# Shaping a minibinder against a putative pterin-4-alpha-carbinolamine dehydratase

The starting design was a 64-residue minibinder with two helices and a short strand. It could not be placed with confidence anywhere on its target, a putative pterin-4-alpha-carbinolamine dehydratase.

Target sequence: MKDLTKIKCVPCEGGMPPMEISEVKKLLEQTPGWSADANLKIEKVFEFKNFRQAFSFLTQVALLAESEGHHPDFSLFSWNKVKITLSTHAIGGLSQNDFILAAKINKFLEK

Starting binder sequence: HPMFSKARLKEVKPQMKLAFKDVYKIVRERDPSKNQKRRLARMKRKARRGLKAGKFYIEIKGDG

Predicted starting complex, target first:
Amino acid sequence: MKDLTKIKCVPCEGGMPPMEISEVKKLLEQTPGWSADANLKIEKVFEFKNFRQAFSFLTQVALLAESEGHHPDFSLFSWNKVKITLSTHAIGGLSQNDFILAAKINKFLEK
Amino acid sequence: HPMFSKARLKEVKPQMKLAFKDVYKIVRERDPSKNQKRRLARMKRKARRGLKAGKFYIEIKGDG
């Protein structure tokens, strides 16, 4: 199975169906800590030592989203927590792009 | 919207400045393109506008 962190996001055209739930389950195995709402969205909450680290992380995610052309929802809350929600609006559910970004976002926290 | 206290708001500005310095170092090592510099500058302006508005619940809606 290909390493999601090495794949570039590609635009999804309207009319494509969202990913099937069985495929979502397979890709979640490559994105530890992310949880799915059926095939509609995936989401993870990240907690940091302080606001500086949370904001630095959120900023890195935003830069990644711009470079990939695929944009999650983010919220920074409770001073040191970041919630990231991924879905593909054009198809009303999950695409490979959502998992590509989730994997790349997780990689920001690896050594 | 949950808001930080006024004392917390005064702590946030220097922490954001340090966070931008941290990210700039990371970007320089990974992807030193001028596009990333422009994106970072745009985000700094948005963060400063949020501070002026007294908001410390940051929510960004994506389009997928």

All structures and effects on binding were computed, not measured, and may be mistaken. Each trial introduced one or more mutations into the reference, meaning the best design up to that point, and the variant was compared with it.

## The first helix, the strand and the C-terminus

Trial 1 combined Glu11Tyr and Ala19Val in the binder's first helix with Ile58Asp in its strand, and predicted affinity was lower. Neither design had a reliable placement on the target, so contacts could not explain the difference. The starting design remained the reference.

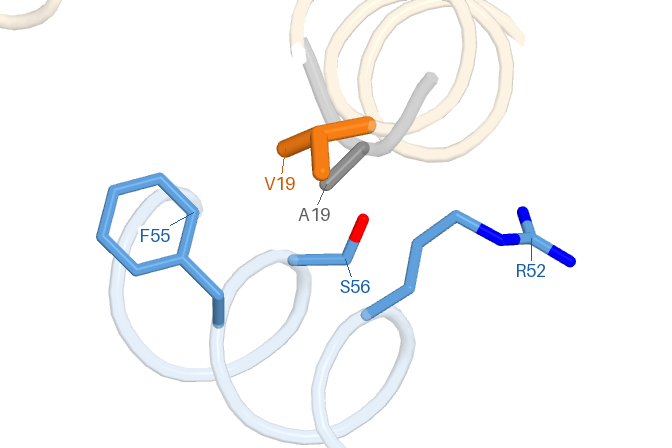
Ala19Val near target Arg52, Phe55 and Ser56, with the old side chain in gray, the new one in orange and target residues in blue. Dashes in these pictures mark polar contacts in a single prediction; the text goes by what most predictions agree on, which may be fewer bonds.

Trial 2 made Gly64Asn at the binder's C-terminus and was computed to be favorable. The binder now had a defined placement. Asn64 rested against target His70 and His71, forming hydrogen bonds to His70 and to the backbone of His71 and Ser87, while its own backbone bonded to that of target His89 and Ala90. An amide side chain can both donate and accept hydrogen bonds, which probably suited these target loops better than glycine, with no side chain to offer. Asn64 was carried forward.

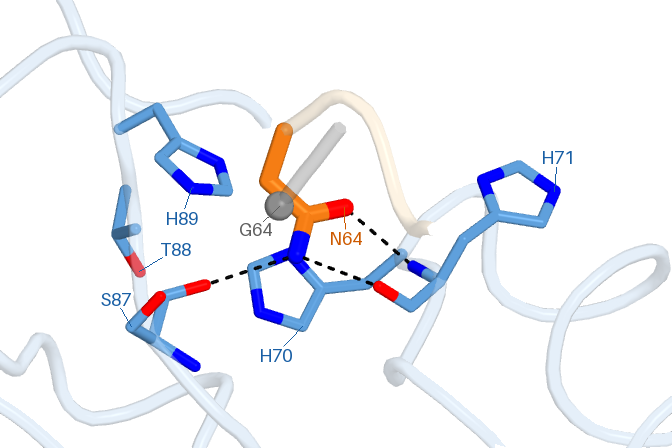
Gly64Asn among target His70, His71, Ser87, Thr88 and His89.

## The face of the target helix

In trial 3, Arg39Leu in the binder's second helix gave a much higher predicted affinity. Arginine had lain against target Leu63 and Glu66, whereas leucine met Ala62 and Phe74. A compact nonpolar side chain plausibly fitted this hydrophobic patch better than a long, charged one that is costly to bury.

Contacts also moved elsewhere. Binder Phe4 left target Phe51 for Ser78, and binder Met16 lost target Phe55. Binder Gln15 gained target Asn50 and switched its hydrogen bond from the backbone of Arg52 to that of Phe51. Some of the gain may therefore have come from this wider adjustment. The variant became the reference.

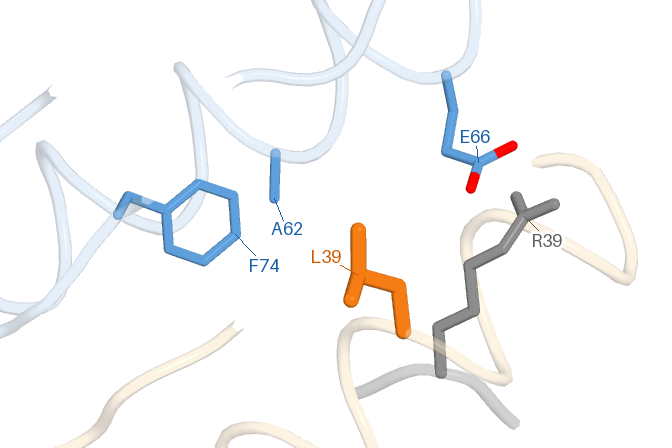
Arg39Leu beside target Ala62, Glu66 and Phe74, with the earlier binder superimposed on the new pose.

Trial 4 brought together Arg8Leu and Met16Ile in the first helix and Ile58Trp in the strand, a set computed to be strongly unfavorable. Leu8 still touched target Trp79, and Ile16 kept target Phe51 while adding Phe55. Trp58 preserved the contact with target Phe55 and the backbone pairing with Leu76, but its packing moved from Leu76 to target Leu58.

Binder Ala19, Phe20 and Val23 gained contacts around target Ser56 and Thr59, while binder Phe4 lost Ser78 and binder Gln15 lost Asn50 and its hydrogen bond to Phe51. The altered side-chain shapes may have reseated the first helix, but no single mutation could be blamed. None was kept.

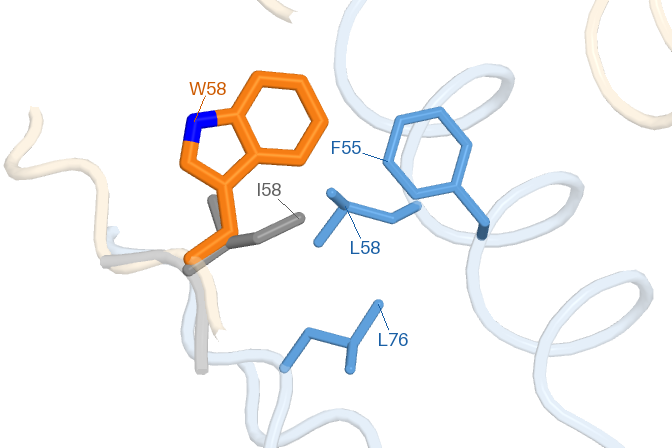
Ile58Trp with target Phe55, Leu58 and Leu76.

Trial 5 combined Phe20Val in the first helix, Met43Leu in the second and Ile60Lys in the strand, and predicted affinity was much lower. Phe20 had rested on target Phe55, which the smaller valine scarcely reached. Met43 had spanned target Phe55, Leu58, Thr59 and Phe74, whereas Leu43 met Leu63. Ile60 had both lain against target Phe74 and paired with its backbone, but Lys60 found no stable partner.

The binder shifted as a whole, gaining first-helix contacts with target Phe55 and Ser56 and losing the same Phe4 and Gln15 interactions as in trial 4. Removing nonpolar bulk while placing a charge beside an aromatic patch was a likely cause, although this trial could not separate the effects. The variant was discarded.

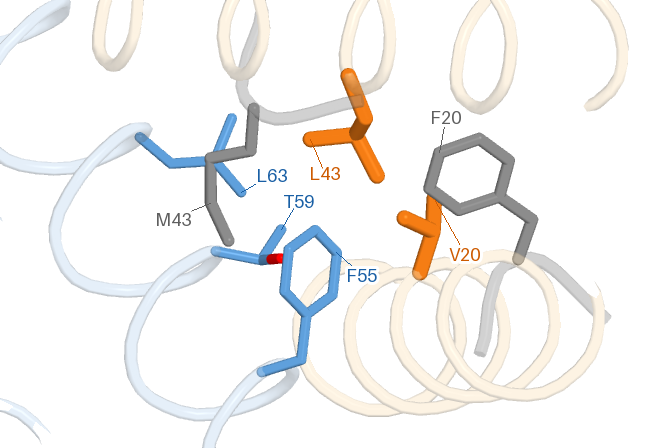
Met43Leu and Phe20Val near target Phe55, Thr59 and Leu63, with the earlier binder superimposed on the new pose.

Trial 6 tested Ile58Phe alone and left predicted affinity about the same. Phenylalanine kept the strand's contacts with target Phe55 and Leu76, including the backbone pairing, and also reached target Leu58. Binder Leu39, however, lost target Phe74, which may have offset the addition. An aromatic ring was thus tolerated here, though this did not establish whether the larger tryptophan had been at fault in trial 4. Ile58 stayed.

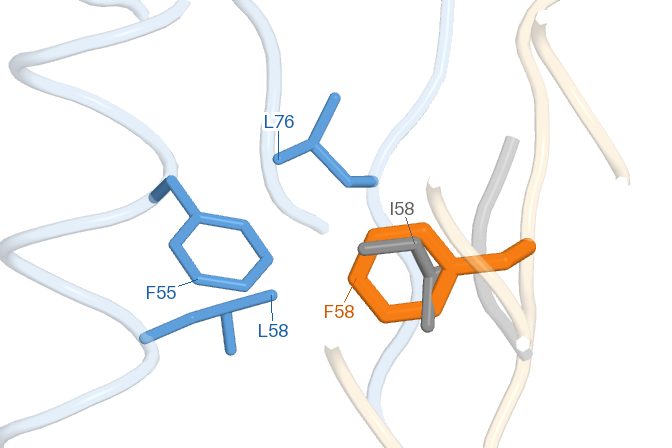
Ile58Phe with target Phe55, Leu58 and Leu76.

Trial 7 placed Lys44Met in the second helix and was computed to be favorable. Lysine had only grazed target Phe55, while methionine settled against it. Both side chains are long and flexible, but methionine has no charge to keep hydrated and its sulfur sits well beside aromatic rings, which probably allowed the closer packing. Met44 joined the reference.

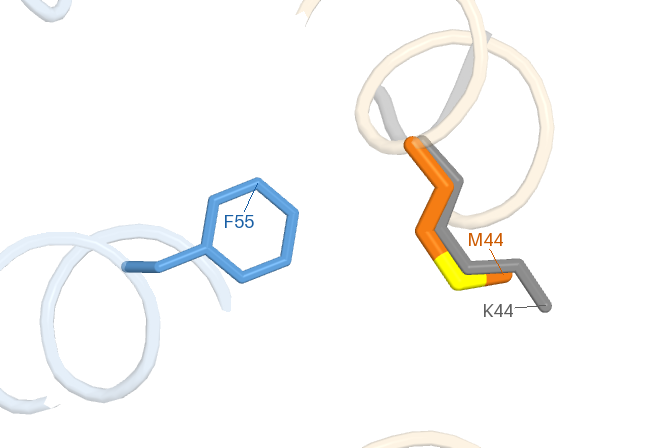
Lys44Met beside target Phe55.

## The binder's loops and the rim of the interface

Trial 8 changed three loop positions with Phe4Leu, Pro32Leu and Phe56Met, and predicted affinity was higher. Leu4 kept the phenylalanine's contact with target Trp79 but gave up Ser78. Leu32 lay against target Leu63, which proline had hardly reached. Met56 retained target Phe51 and added Trp79, and the neighboring binder Tyr57 gained target Ser75 and Phe77. Better nonpolar coverage at both ends of the target helix was a reasonable explanation, but the credit belonged to the set. All three mutations were carried forward.

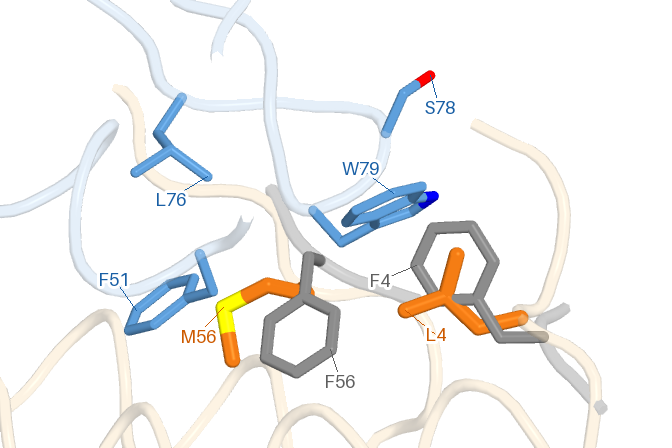
Phe56Met and Phe4Leu with target Phe51, Leu76, Ser78 and Trp79.

In trial 9, Ile26Glu in the first helix was computed to be roughly neutral. Isoleucine had made only glancing contact with target Thr59 and Leu63, and glutamate was similarly peripheral to Gln60 and Leu63. There was apparently little packing to lose, and the new charge could probably stay in water. The reference was unchanged.

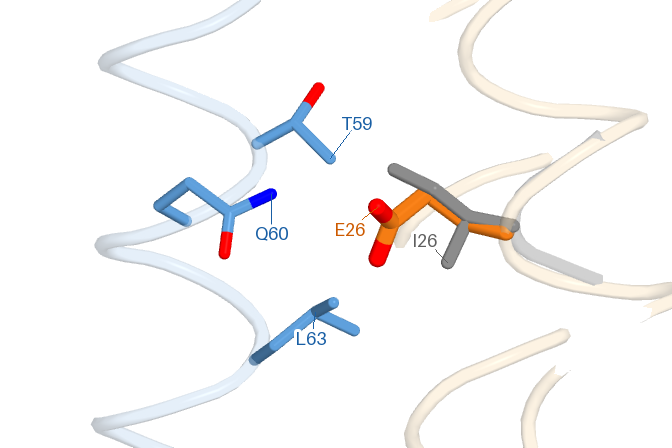
Ile26Glu near target Thr59, Gln60 and Leu63.

Trial 10 made Gly62Ala in the C-terminal loop, with little effect on predicted affinity. The backbone hydrogen bond to target Asp73 persisted, and alanine added contact with target His71 and Pro72. A methyl group covers little surface, perhaps too little to matter here. Gly62 was retained.

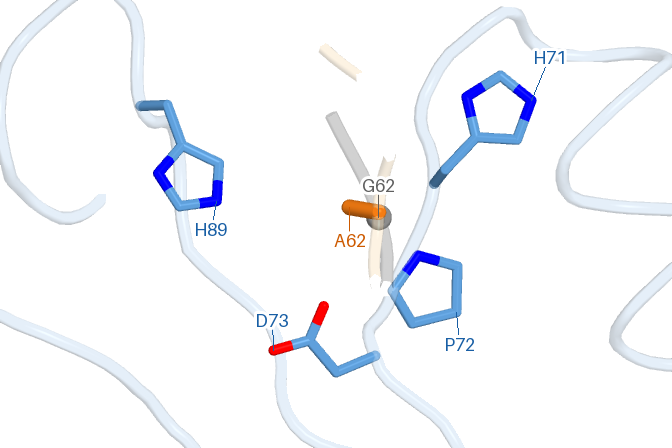
Gly62Ala with target His71, Pro72, Asp73 and His89.

Trial 11 tried Gly62Arg at the same position, and predicted affinity was again about level. Arginine kept the backbone bond to target Asp73, lay along His71 and Pro72, and formed a salt bridge with Glu66. Binder His1 also met target Phe77, and the backbone of binder Asn64 gained a hydrogen bond to target His89. These additions did not explain the flat result, although the cost of ordering and partly dehydrating an arginine may have cancelled them. The mutation was not adopted.

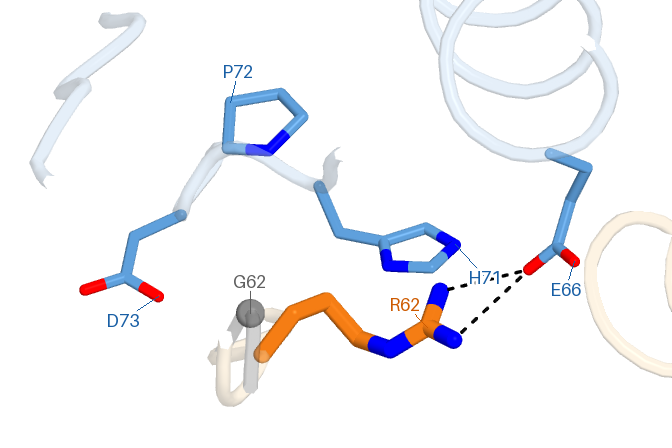
Gly62Arg with target Glu66, His71, Pro72 and Asp73.

## Around target Phe51 and Arg52

Trial 12 introduced Gln15Asp in the first helix and was computed to be neither favorable nor unfavorable. Glutamine had touched target Asn50 and Phe51 and hydrogen-bonded to the Phe51 backbone. The shorter aspartate lacked that bond and lay against Phe51 and Arg52, while binder His1 gained target Phe77. Nearness to the positive Arg52 may have compensated, though no salt bridge appeared. Gln15 remained.

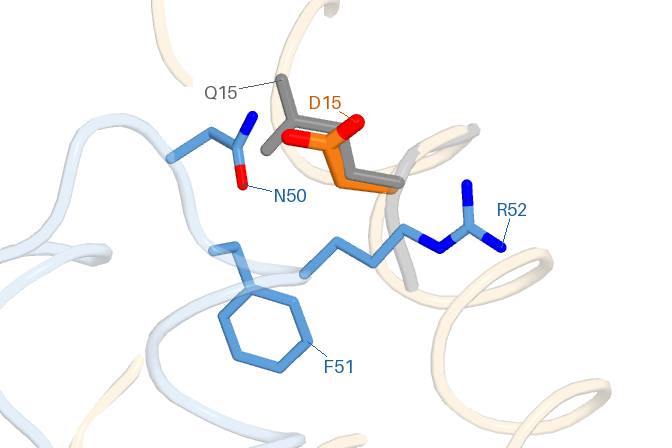
Gln15Asp beside target Asn50, Phe51 and Arg52.

In trial 13, Leu18Tyr, one helical turn farther along, left predicted affinity essentially unchanged. Both side chains leaned on target Arg52. An aromatic ring can interact well with arginine's charged group, but here it seemed to offer no more than leucine did. The reference kept Leu18.

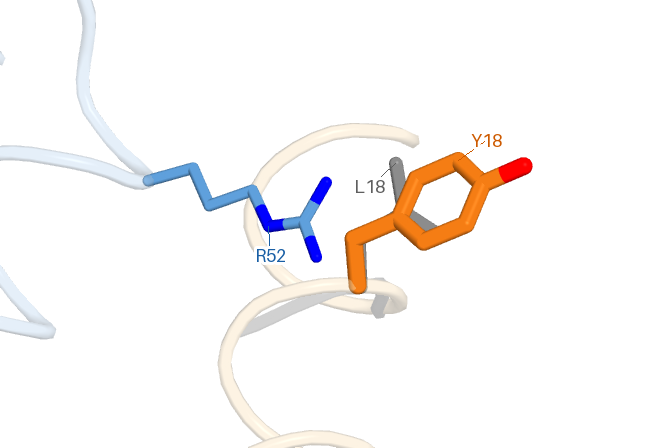
Leu18Tyr beside target Arg52.

## The paired strands and the second helix

Trial 14 made Glu59Asn in the binder's strand and was computed to be about neutral. Glutamate had rested against target Ser75, whereas asparagine only brushed Phe74 and Ser75, and binder Tyr57 lost Ser75 as well. Packing around this small polar target residue therefore appeared to contribute little. Glu59 stayed.

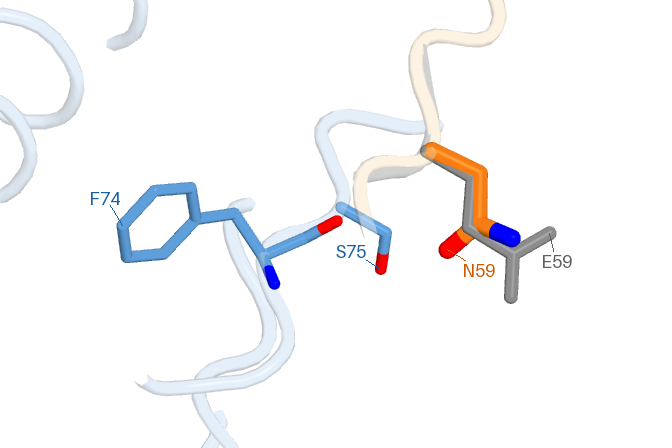
Glu59Asn near target Phe74 and Ser75.

Trial 15 tested Met43Leu by itself, and predicted affinity was similar to that of the reference. Leucine held target Phe55 and Leu58 but lost methionine's contacts with Ala62 and Phe74, and binder Leu39 also parted from Phe74. The remaining nonpolar packing apparently sufficed. This suggested that the large loss in trial 5 had come from Phe20Val, Ile60Lys or the combination of mutations, although the reference had changed in between. Met43 was retained.

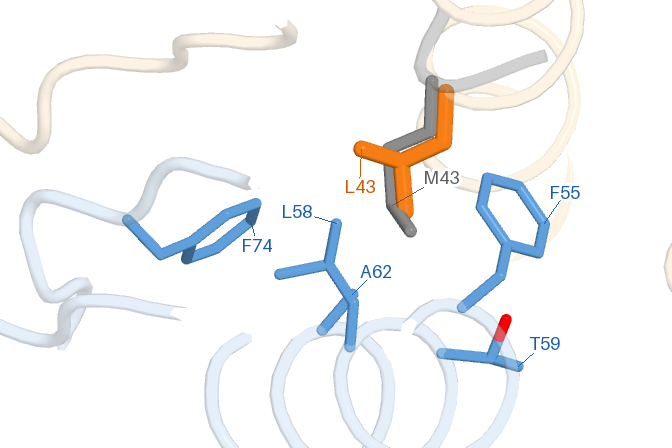
Met43Leu with target Phe55, Leu58, Thr59, Ala62 and Phe74.

In trial 16, Lys61His, just beyond the strand, made no clear difference to predicted affinity. Histidine stayed against target Asp73 but lacked the salt bridge that lysine had formed. Water competes with exposed ion pairs, which may explain why this one was dispensable. The reference kept Lys61.

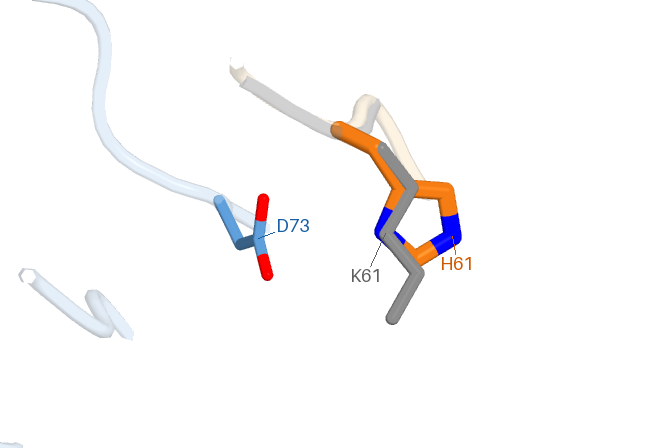
Lys61His beside target Asp73.

Trial 17 placed Ala47Met in the second helix and was computed to be roughly neutral. Alanine had scarcely reached target Phe51 and Phe55, and methionine engaged both. Meanwhile binder Met56, Tyr57 and Ile58 lost contact with target Trp79, Ser75 and Phe55, respectively. The larger side chain may have displaced its neighbors, trading one patch of packing for another. It was not carried forward.

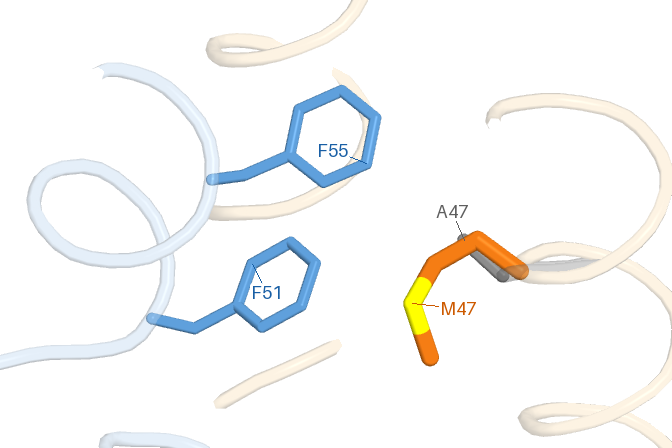
Ala47Met with target Phe51 and Phe55.

## The whole interface

The best design was the variant from trial 8, which carried Phe4Leu, Pro32Leu, Arg39Leu, Lys44Met, Phe56Met and Gly64Asn. Its predicted affinity was much higher than that of the starting design, and its interface was modelled with confidence.

Final binder sequence: HPMLSKARLKEVKPQMKLAFKDVYKIVRERDLSKNQKRLLARMMRKARRGLKAGKMYIEIKGDN

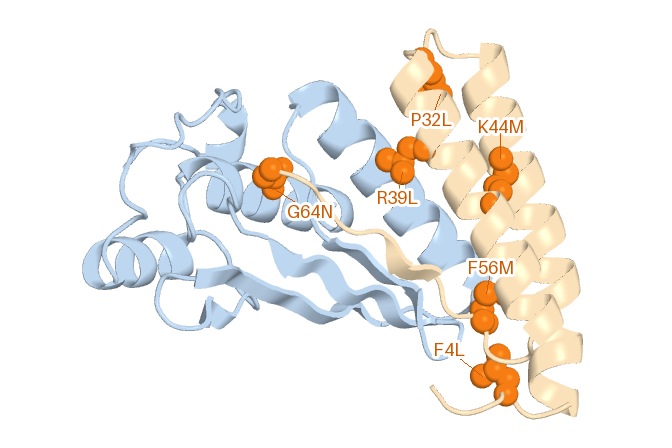
The final complex, with the target in pale blue, the binder in pale orange and side chains that differ from the start as orange spheres.

The predictions favored a binder that covered the target's hydrophobic face, from Phe51 and Phe55 to Ala62, Leu63 and Phe74, with nonpolar side chains. The clearest evidence was for leucine at binder position 39 and methionine at 44, each replacing a positive charge. Binder Met16, Phe20, Val23, Leu40 and Met43 filled out this surface, with leucine also tolerated at 43. Binder Leu4, Leu32 and Met56, favored as a group, covered target Trp79, Leu63 and Phe51 at its edges.

The favored polar interactions mostly involved backbone. Binder Ile58 and Ile60 paired with target Leu76 and Phe74 while supplying hydrophobic side chains, and phenylalanine served about equally at 58. Asparagine at 64 tied the binder's end to the target loops around His70 and His89. The substitutions tried at binder positions 15, 18, 26, 47, 59, 61 and 62 made little predicted difference, even when they added packing or made or broke a salt bridge.

The predictions argued against combinations that disturbed the strand and first helix together. Every unfavorable set put a charge or a tryptophan at binder position 58 or 60 alongside changes in that helix, such as shrinking Phe20, although the individual contributions remained unresolved.